Mutating an antibody Fv against ribonuclease P protein component 4

Target, from a Candidatus Aenigmatarchaeota archaeon: MSNRGRGEKPEYQLKIARERITELFNQAENAEPEFADRYVQIARKIGMRFNVRIPKELRRKFCHKCCSFLQTSRTSRIRTKNHILEIECLKCGKRNRYPMRKTS

Starting Fv: VH: EVKLVESGGGLVQPGGSRKLSCAASGFTFSKYSMAWVRQAPGKGPEWVAFIIGGVDNKYYADTVTGRFTISRENAKNTLYLEMSSLRSEDTAMYYCARELLKYNPSYGMAYWGQGTSVTVSS VL: DVVMTQTPLSLPVSLGDQASISCRSSQSLNVPGYSQYLHWYLQKPGQSPKLLIYKVSNRASGVPDRFSGSGSGTDFTLKISRVEAEDLGVYFCSQSLTDEWTFGGGTKLEIK

Structure prediction before any mutation:
Amino acid sequence: MSNRGRGEKPEYQLKIARERITELFNQAENAEPEFADRYVQIARKIGMRFNVRIPKELRRKFCHKCCSFLQTSRTSRIRTKNHILEIECLKCGKRNRYPMRKTS
Amino acid sequence: EVKLVESGGGLVQPGGSRKLSCAASGFTFSKYSMAWVRQAPGKGPEWVAFIIGGVDNKYYADTVTGRFTISRENAKNTLYLEMSSLRSEDTAMYYCARELLKYNPSYGMAYWGQGTSVTVSS
Amino acid sequence: DVVMTQTPLSLPVSLGDQASISCRSSQSLNVPGYSQYLHWYLQKPGQSPKLLIYKVSNRASGVPDRFSGSGSGTDFTLKISRVEAEDLGVYFCSQSLTDEWTFGGGTKLEIK
Repeated sequence: MSNRGRGEKPEYQLKIARERITELFNQAENAEPEFADRYVQIARKIGMRFNVRIPKELRRKFCHKCCSFLQTSRTSRIRTKNHILEIECLKCGKRNRYPMRKTS
Repeated sequence: EVKLVESGGGLVQPGGSRKLSCAASGFTFSKYSMAWVRQAPGKGPEWVAFIIGGVDNKYYADTVTGRFTISRENAKNTLYLEMSSLRSEDTAMYYCARELLKYNPSYGMAYWGQGTSVTVSS
Repeated sequence: DVVMTQTPLSLPVSLGDQASISCRSSQSLNVPGYSQYLHWYLQKPGQSPKLLIYKVSNRASGVPDRFSGSGSGTDFTLKISRVEAEDLGVYFCSQSLTDEWTFGGGTKLEIK
């Protein structure tokens, strides 16, 4: 017998969960900082409830130490040097460094 | 209607000081990030400083750090740029500008004033 | 700093022609989780800059649909499908991904 019903969420629920996570991050971009942080909290709860990972591209949009949403210049500072992207959380001071993509 | 009007430019000797003003109207002043952008004759614009809506964080270009101060007076809807230790390379038209959308200055500067000219000459 | 390089420096055209202006960034603006914060401005003689295109391809309010932006990563293009006299001036690209906003040196669009 299939074990699908026990350990797996229906694909339509996973699709809705992913869409909600993406929409929450889109809304957080232009929200008051405290609402933006709330949206990150909700998105993470959705991910845990449905066992859905927050997409890799969105994981740079919140601080992995304090979980605050990283709004450019408001709650984060973005700088580059020698193809290194540095994103600093202004709430907790965590500095996240990422290699930038090579040109074409 | 968003309106931005700069004033306070003029001729200044090297080492001198000057305070620029930008009178703003047509929007909730304290909620929007604003910037000073300058443009030397025949050159592209150069960002000078910006102040972030709601939280008033301040950022400066390396070329002016320690010499210029951005500030605003929300009760008067006025943005300021205090300039000191002026050099010939500070000669430019100075524009005040407002961001396109609240809370995200990365969307570009949608509204610009007419500019005020600062000339630093011996 | 992210350096923005525009070509050509001067672009003479006849009215009604298509014009194409290039902007290259010294580092990719395509960062996962972020929009590509590449913008285009027009500065007419004696005027302040005016926002035309924001985030690569979005026209600002009141900008005619003959203006279009495209590109990704390090290479971006502004096209004008039918140049009109009111389009003359200097075009600047800019990036606002980082806290150190930078602008290109400009492309002058002029009538032959």

Heavy- and light-chain residues carry the prefixes H: and L: and are numbered sequentially along each chain; unprefixed residues belong to the target. At the start, CDR-H2 meets the target loop at S73 and R74, and CDR-H3 reaches helix residues E29 and N30. CDR-L3 lies along the R77–R79 strand, while CDR-L1 spans a charged helix (E57, R60, K61) and hydrophobic strand residues (I78, L85, I87).

All structures and outcomes here are computed, so experiments might show something different. Each design is made from the current lead, initially the starting Fv, and its mutations are kept only if it improves on that lead.

1. Q: Say we engineer L:Y34L + L:T98S into the binder. Gain, loss, or no real change in binding? A: A large predicted loss. In CDR-L1, L:Y34 rests against K61, I78 and I87, whereas leucine finds no stable contact. In CDR-L3, serine keeps the threonine's contacts with I78 and R79, so the missing aromatic ring is the likelier cause.

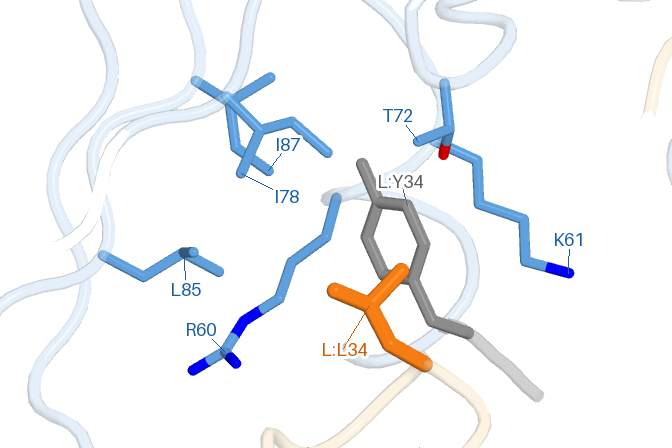
L:Y34L near K61, I78 and I87, with the old side chain gray, the new one orange and target residues blue. In every panel, a dashed line is a polar contact in that particular model; the discussion ignores those that don't recur across predictions.

2. Q: How would L:G33Q + L:Y37R change the interaction with the target? A: It is predicted to strengthen it. Both sit in CDR-L1. Glutamine lies against E57, R60 and K61, on a helix the glycine hardly reached. Arginine trades the tyrosine's glancing contact with E29 for packing and a hydrogen bond at T72. Either could drive the gain, and this design becomes the current lead.

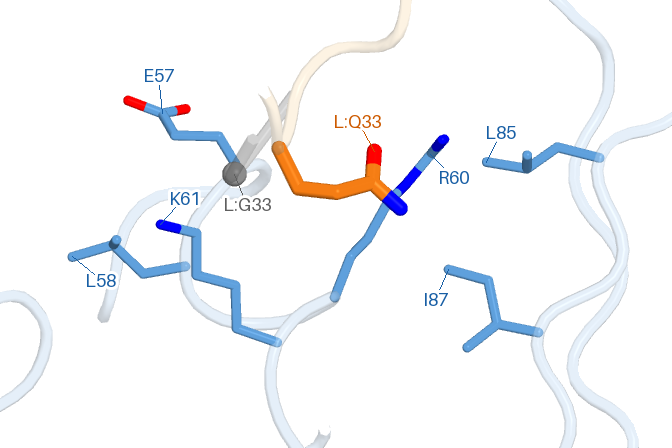
L:G33Q beside E57, R60 and K61.

3. Q: What is your best estimate: does H:G54W + L:R37L strengthen, weaken or preserve binding? A: Weakens it greatly, by this prediction, and no reliable bound arrangement emerges. Leucine cannot supply the arginine's hydrogen bond to T72, and tryptophan may crowd CDR-H2 near R74, but both explanations are conjecture.

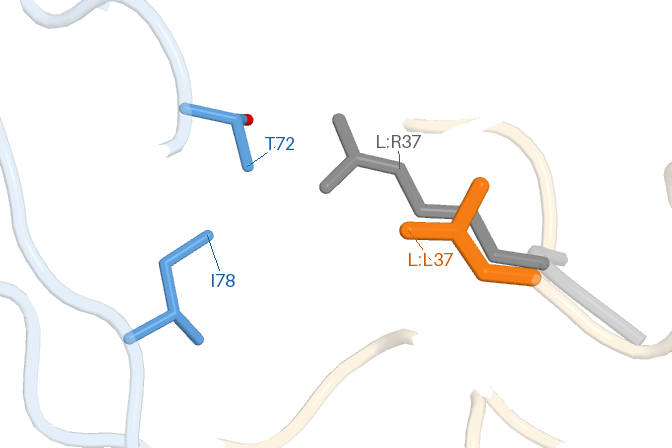
L:R37L near T72 and I78, with the variant laid onto the earlier design's pose.

4. Q: Is binding better after H:N104S + L:Y34H, or not? A: Not. It is predicted to be worse. Histidine hydrogen-bonds to T72 but gives up the tyrosine's packing against I78. In CDR-H3, serine only grazes E29 and N30, as the asparagine did. Together with design 1, this suggests that covering hydrophobic I78 matters.

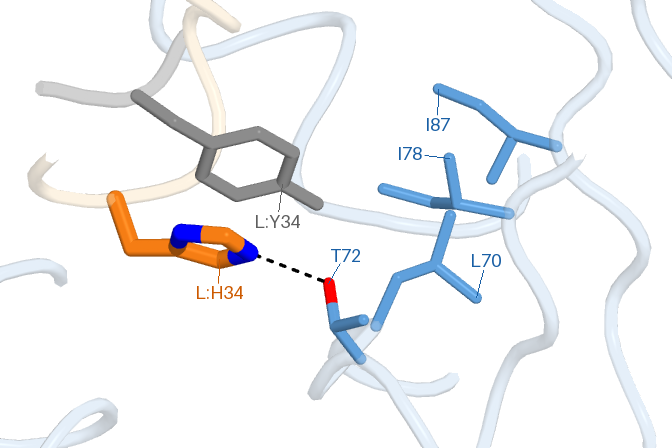
L:Y34H among L70, T72, I78 and I87.

5. Q: Suppose we introduce H:Y59N + H:N104K. Gain, loss, or no real change? A: A large computed loss. H:Y59, in CDR-H2, hydrogen-bonds to the S73 backbone and leans on S73 and R77; the shorter asparagine scarcely reaches R77. Lysine gains contact with E29 and a hydrogen bond to N30, apparently too little to compensate.

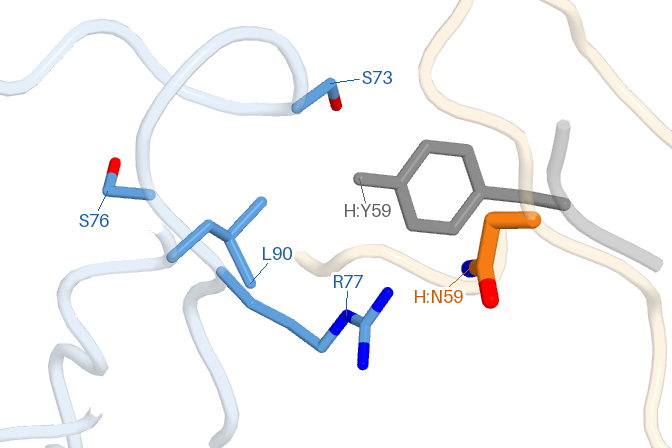
H:Y59N beside S73, S76 and R77.

6. Q: How would H:I52G + L:Q33Y alter the interaction? A: It is expected to weaken it sharply. Glycine removes the isoleucine's packing against S73 and R74, and its CDR-H2 neighbours lose contacts with R74. Tyrosine stays on the charged helix, exchanging K61 for K56. A more flexible CDR-H2 or an awkwardly bulky ring could be responsible.

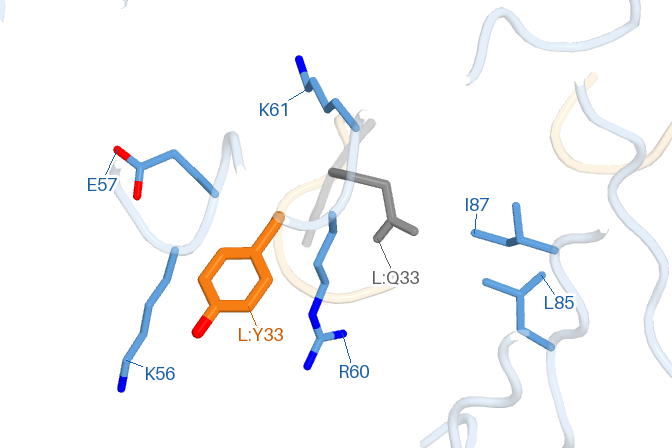
L:Q33Y with K56, E57, R60 and K61.

7. Q: Would you estimate that H:I52D + H:Y103E strengthens, weakens or preserves binding? A: Preserves it, as modelled. Aspartate loses the hold on S73 and R74. In CDR-H3, glutamate still lies against R74, though near the like charge of E32. New contacts, including H:F50 with S73, may compensate, so the isoleucine appears replaceable.

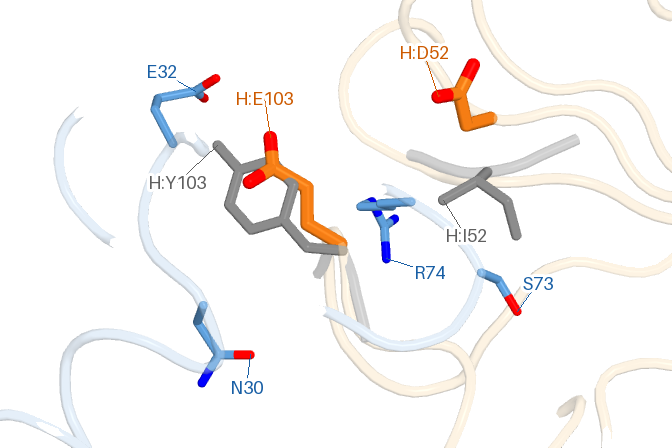
H:I52D and H:Y103E near E32, S73 and R74.

8. Q: Is binding better with L:V31W + L:P32Q, or not? A: Not. The prediction is far worse. In CDR-L1, tryptophan keeps the valine's contact with L85 and adds I87. Glutamine hydrogen-bonds to K61 but abandons the proline's seat on K56, E57 and R60. The contacts alone do not explain so large a drop; the loop may be strained.

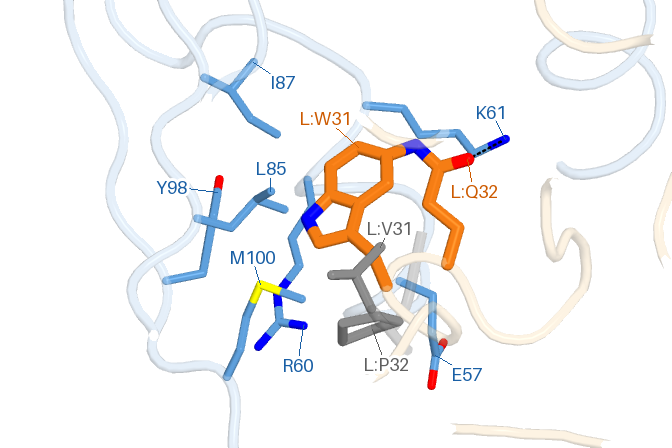
L:V31W and L:P32Q with E57, R60, K61, L85 and I87.

9. Q: Say we build in L:P32V + L:D99G. Gain, loss, or no real change? A: No real change is predicted. Valine retains only E57 of the proline's partners. In CDR-L3, glycine loses the aspartate's salt bridge to R77 but keeps the backbone hydrogen bond with I78. Neighbouring L:E100 now pairs with R77, which probably cushions the change.

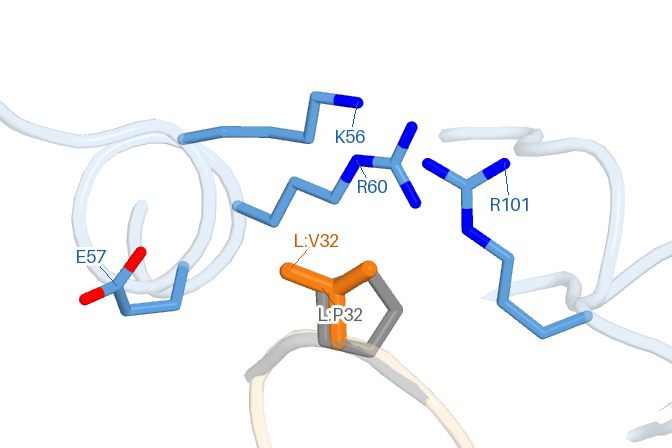
L:P32V beside K56, E57 and R60.

10. Q: What would H:G54D + H:V55G do to the interaction? A: It likely would not change it, according to the prediction. Aspartate remains at the fringe of R74 and forms no salt bridge, while glycine loses the valine's packing there. Additional hydrogen bonds from L:D99 to S73 and the I78 backbone may offset that loss.

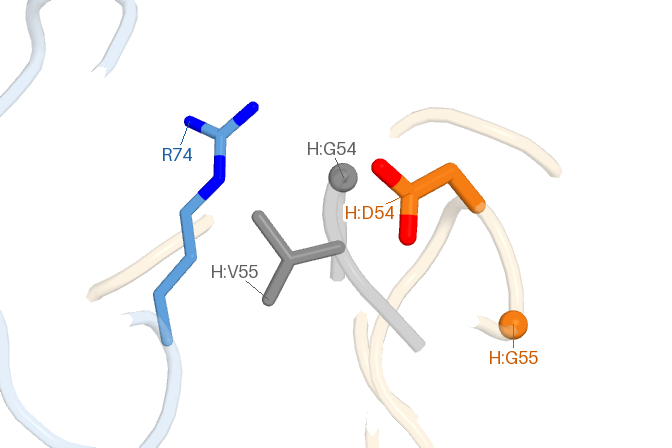
H:G54D and H:V55G near R74, with the old binder laid onto the new pose.

11. Q: By your best estimate, does H:I52V + H:P105R strengthen, weaken or preserve binding? A: Preserves it, by this computation. Valine, branched and hydrophobic like isoleucine, still sits against S73 and R74. In CDR-H3, arginine keeps the proline's contact with T72 and adds a hydrogen bond to S73, without evident net benefit.

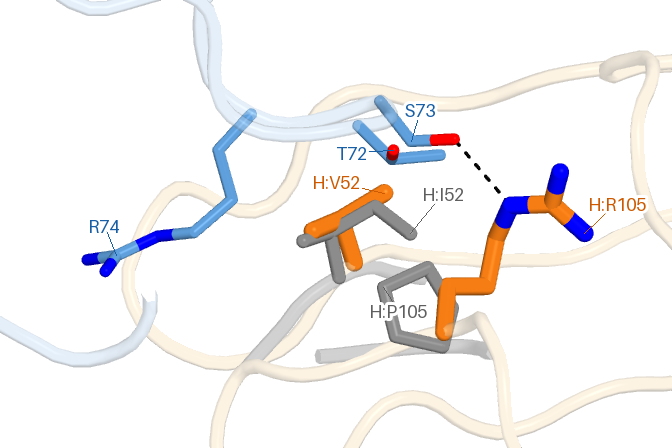
H:I52V and H:P105R beside T72, S73 and R74.

12. Q: Does H:Y59M + L:N30K make binding better, or not? A: Not. It is predicted to be much worse, and the Fv cannot be placed with confidence. Methionine lacks the tyrosine's hydroxyl for bonding to the S73 backbone. Lysine brings a positive charge to a CDR-L1 position that skirted R101, so repulsion is another possibility.

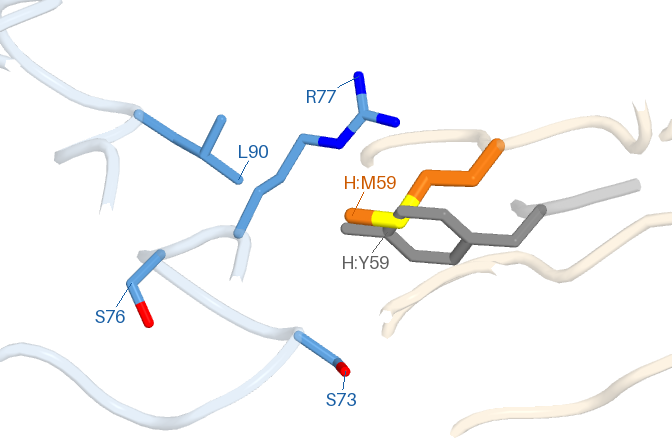
H:Y59M with S73, R77 and L90.

13. Q: Suppose we make L:Q27Y + L:P32D. Gain, loss, or no real change? A: A predicted loss. L:Q27, in CDR-L1, touches T80 and hydrogen-bonds to the H83 backbone; tyrosine bonds to H83 and lies against H83, M100 and K102. Aspartate gives up the proline's K56 contact but forms a salt bridge with R60. These contacts look favorable and leave the loss unexplained.

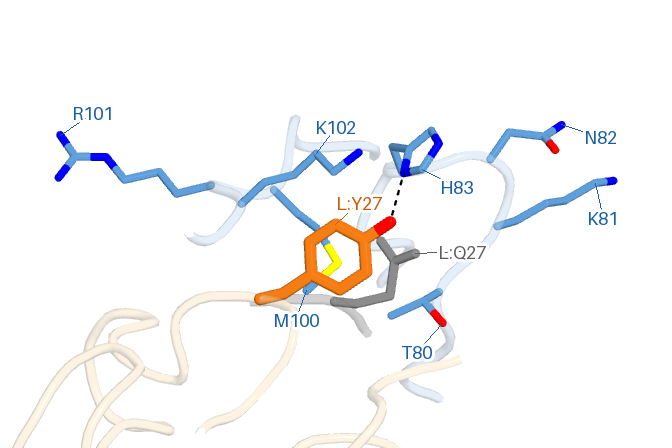
L:Q27Y among T80, H83, M100 and K102.

14. Q: How would H:N57D + L:N30Y affect the interaction? A: It is predicted to weaken it severely, leaving no trustworthy model of the complex. H:N57, in CDR-H2, hydrogen-bonds to the backbone of S73 and R74. Aspartate lacks the amide's donor group and may disrupt that pairing, although the bulky tyrosine near R101 could also be at fault.

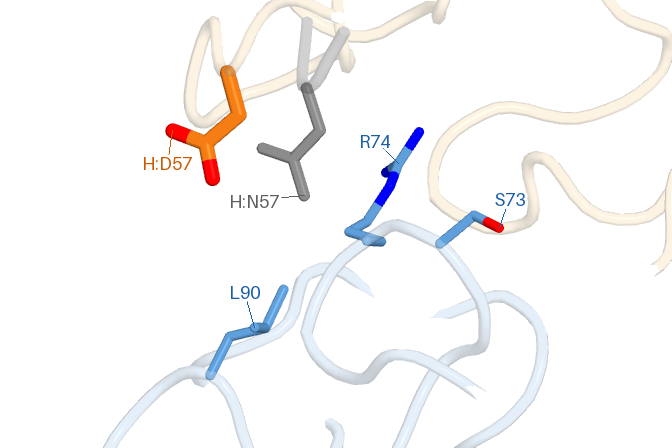
H:N57D beside S73, R74 and L90.

15. Q: Could you estimate whether H:I52Y + L:R37F strengthens, weakens or preserves binding? A: Weakens it greatly, as computed, and the binding geometry is uncertain. Tyrosine may be too large for the isoleucine's place against S73 and R74. Phenylalanine, like leucine in design 3, cannot reproduce the arginine's hydrogen bond to T72.

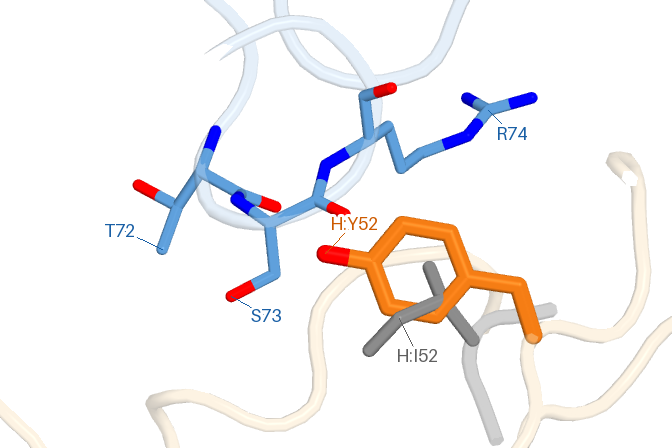
H:I52Y near T72, S73 and R74, with the variant laid onto the earlier design's pose.

16. Q: Is binding better after H:Y59W + L:D99L, or not? A: Not. It is expected to be far worse, with no dependable placement on the target. Leucine cannot form the salt bridge to R77, but design 9 tolerates losing it. Suspicion therefore falls more on tryptophan, which may not fit the tyrosine's place against S73 and R77, though leucine's bulk could contribute.

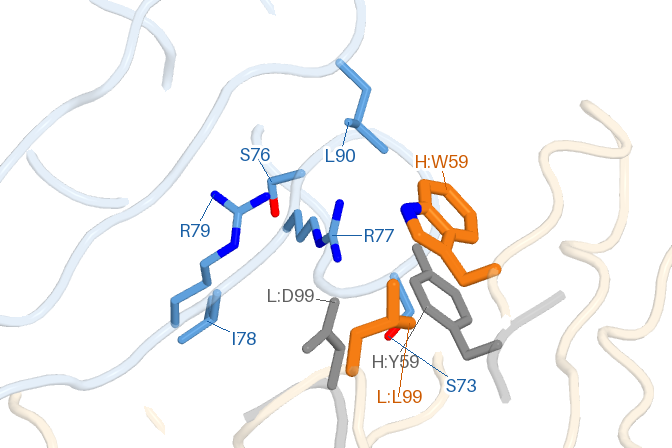
H:Y59W and L:D99L with S73, R77 and I78.

17. Q: Say we engineer in H:F50D + L:Q27L. Gain, loss, or no real change? A: A predicted gain. Leucine gives up the glutamine's hydrogen bond and nestles among T80, H83, M100 and K102, while L:S28 pairs with the R101 backbone. In CDR-H2, phenylalanine only brushed S73, and aspartate makes no lasting contact. Leucine's packing is the likelier source, but neither mutation is tested alone, and similar contacts accompany a loss in design 13. This design becomes the current lead.

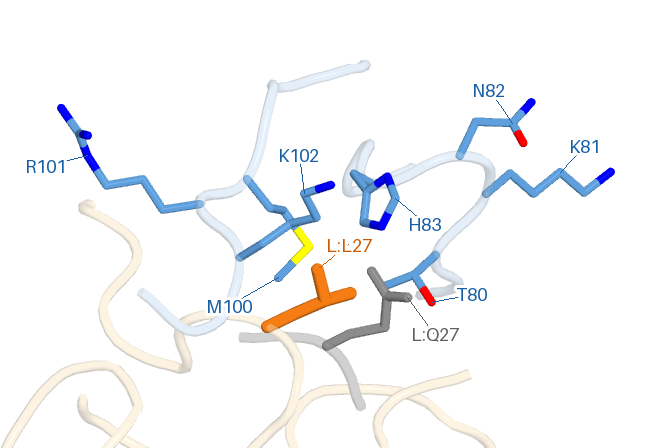
L:Q27L among T80, H83, M100 and K102.

The best design overall is design 17, which carries H:F50D + L:Q27L + L:G33Q + L:Y37R. It is predicted to bind far better than the starting Fv, and its interface is modelled with confidence.

Final Fv: VH: EVKLVESGGGLVQPGGSRKLSCAASGFTFSKYSMAWVRQAPGKGPEWVADIIGGVDNKYYADTVTGRFTISRENAKNTLYLEMSSLRSEDTAMYYCARELLKYNPSYGMAYWGQGTSVTVSS VL: DVVMTQTPLSLPVSLGDQASISCRSSLSLNVPQYSQRLHWYLQKPGQSPKLLIYKVSNRASGVPDRFSGSGSGTDFTLKISRVEAEDLGVYFCSQSLTDEWTFGGGTKLEIK

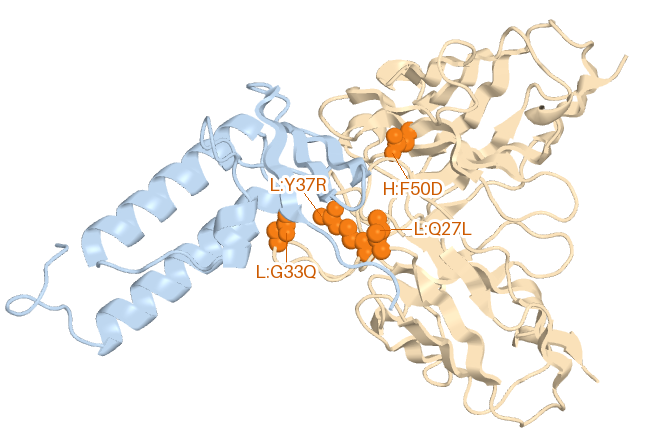
The final complex, with the target pale blue, the binder pale orange and the side chains that differ from the start as orange spheres.

What does this target want from a binder? Because the mutations come in pairs, preferences at single positions are inferences. At the T72–R74 loop, the predictions favor hydrogen bonding backed by close packing: tyrosine at H:59, asparagine at H:57 and arginine at L:37. Along the strands, they favor hydrophobic cover, with L:Y34 over I78 and I87, L:V31 against L85, and leucine at L:27 among T80, H83, M100 and K102. At the charged helix, they favor L:P32 followed by a polar, flexible glutamine at L:33.

L:D99 pairs with R77 and the I78 backbone, though glycine is tolerated when a neighbouring acid takes over the salt bridge. H:V55, H:Y103 and H:P105 also accept the substitutions tried, and H:I52 accepts valine or aspartate. The predictions argue against replacing H:Y59 or L:Y34, making L:37 hydrophobic, or adding bulk at H:52, L:30 or L:31, and against tryptophan at H:54. An extra hydrogen bond or salt bridge does not by itself ensure better predicted binding.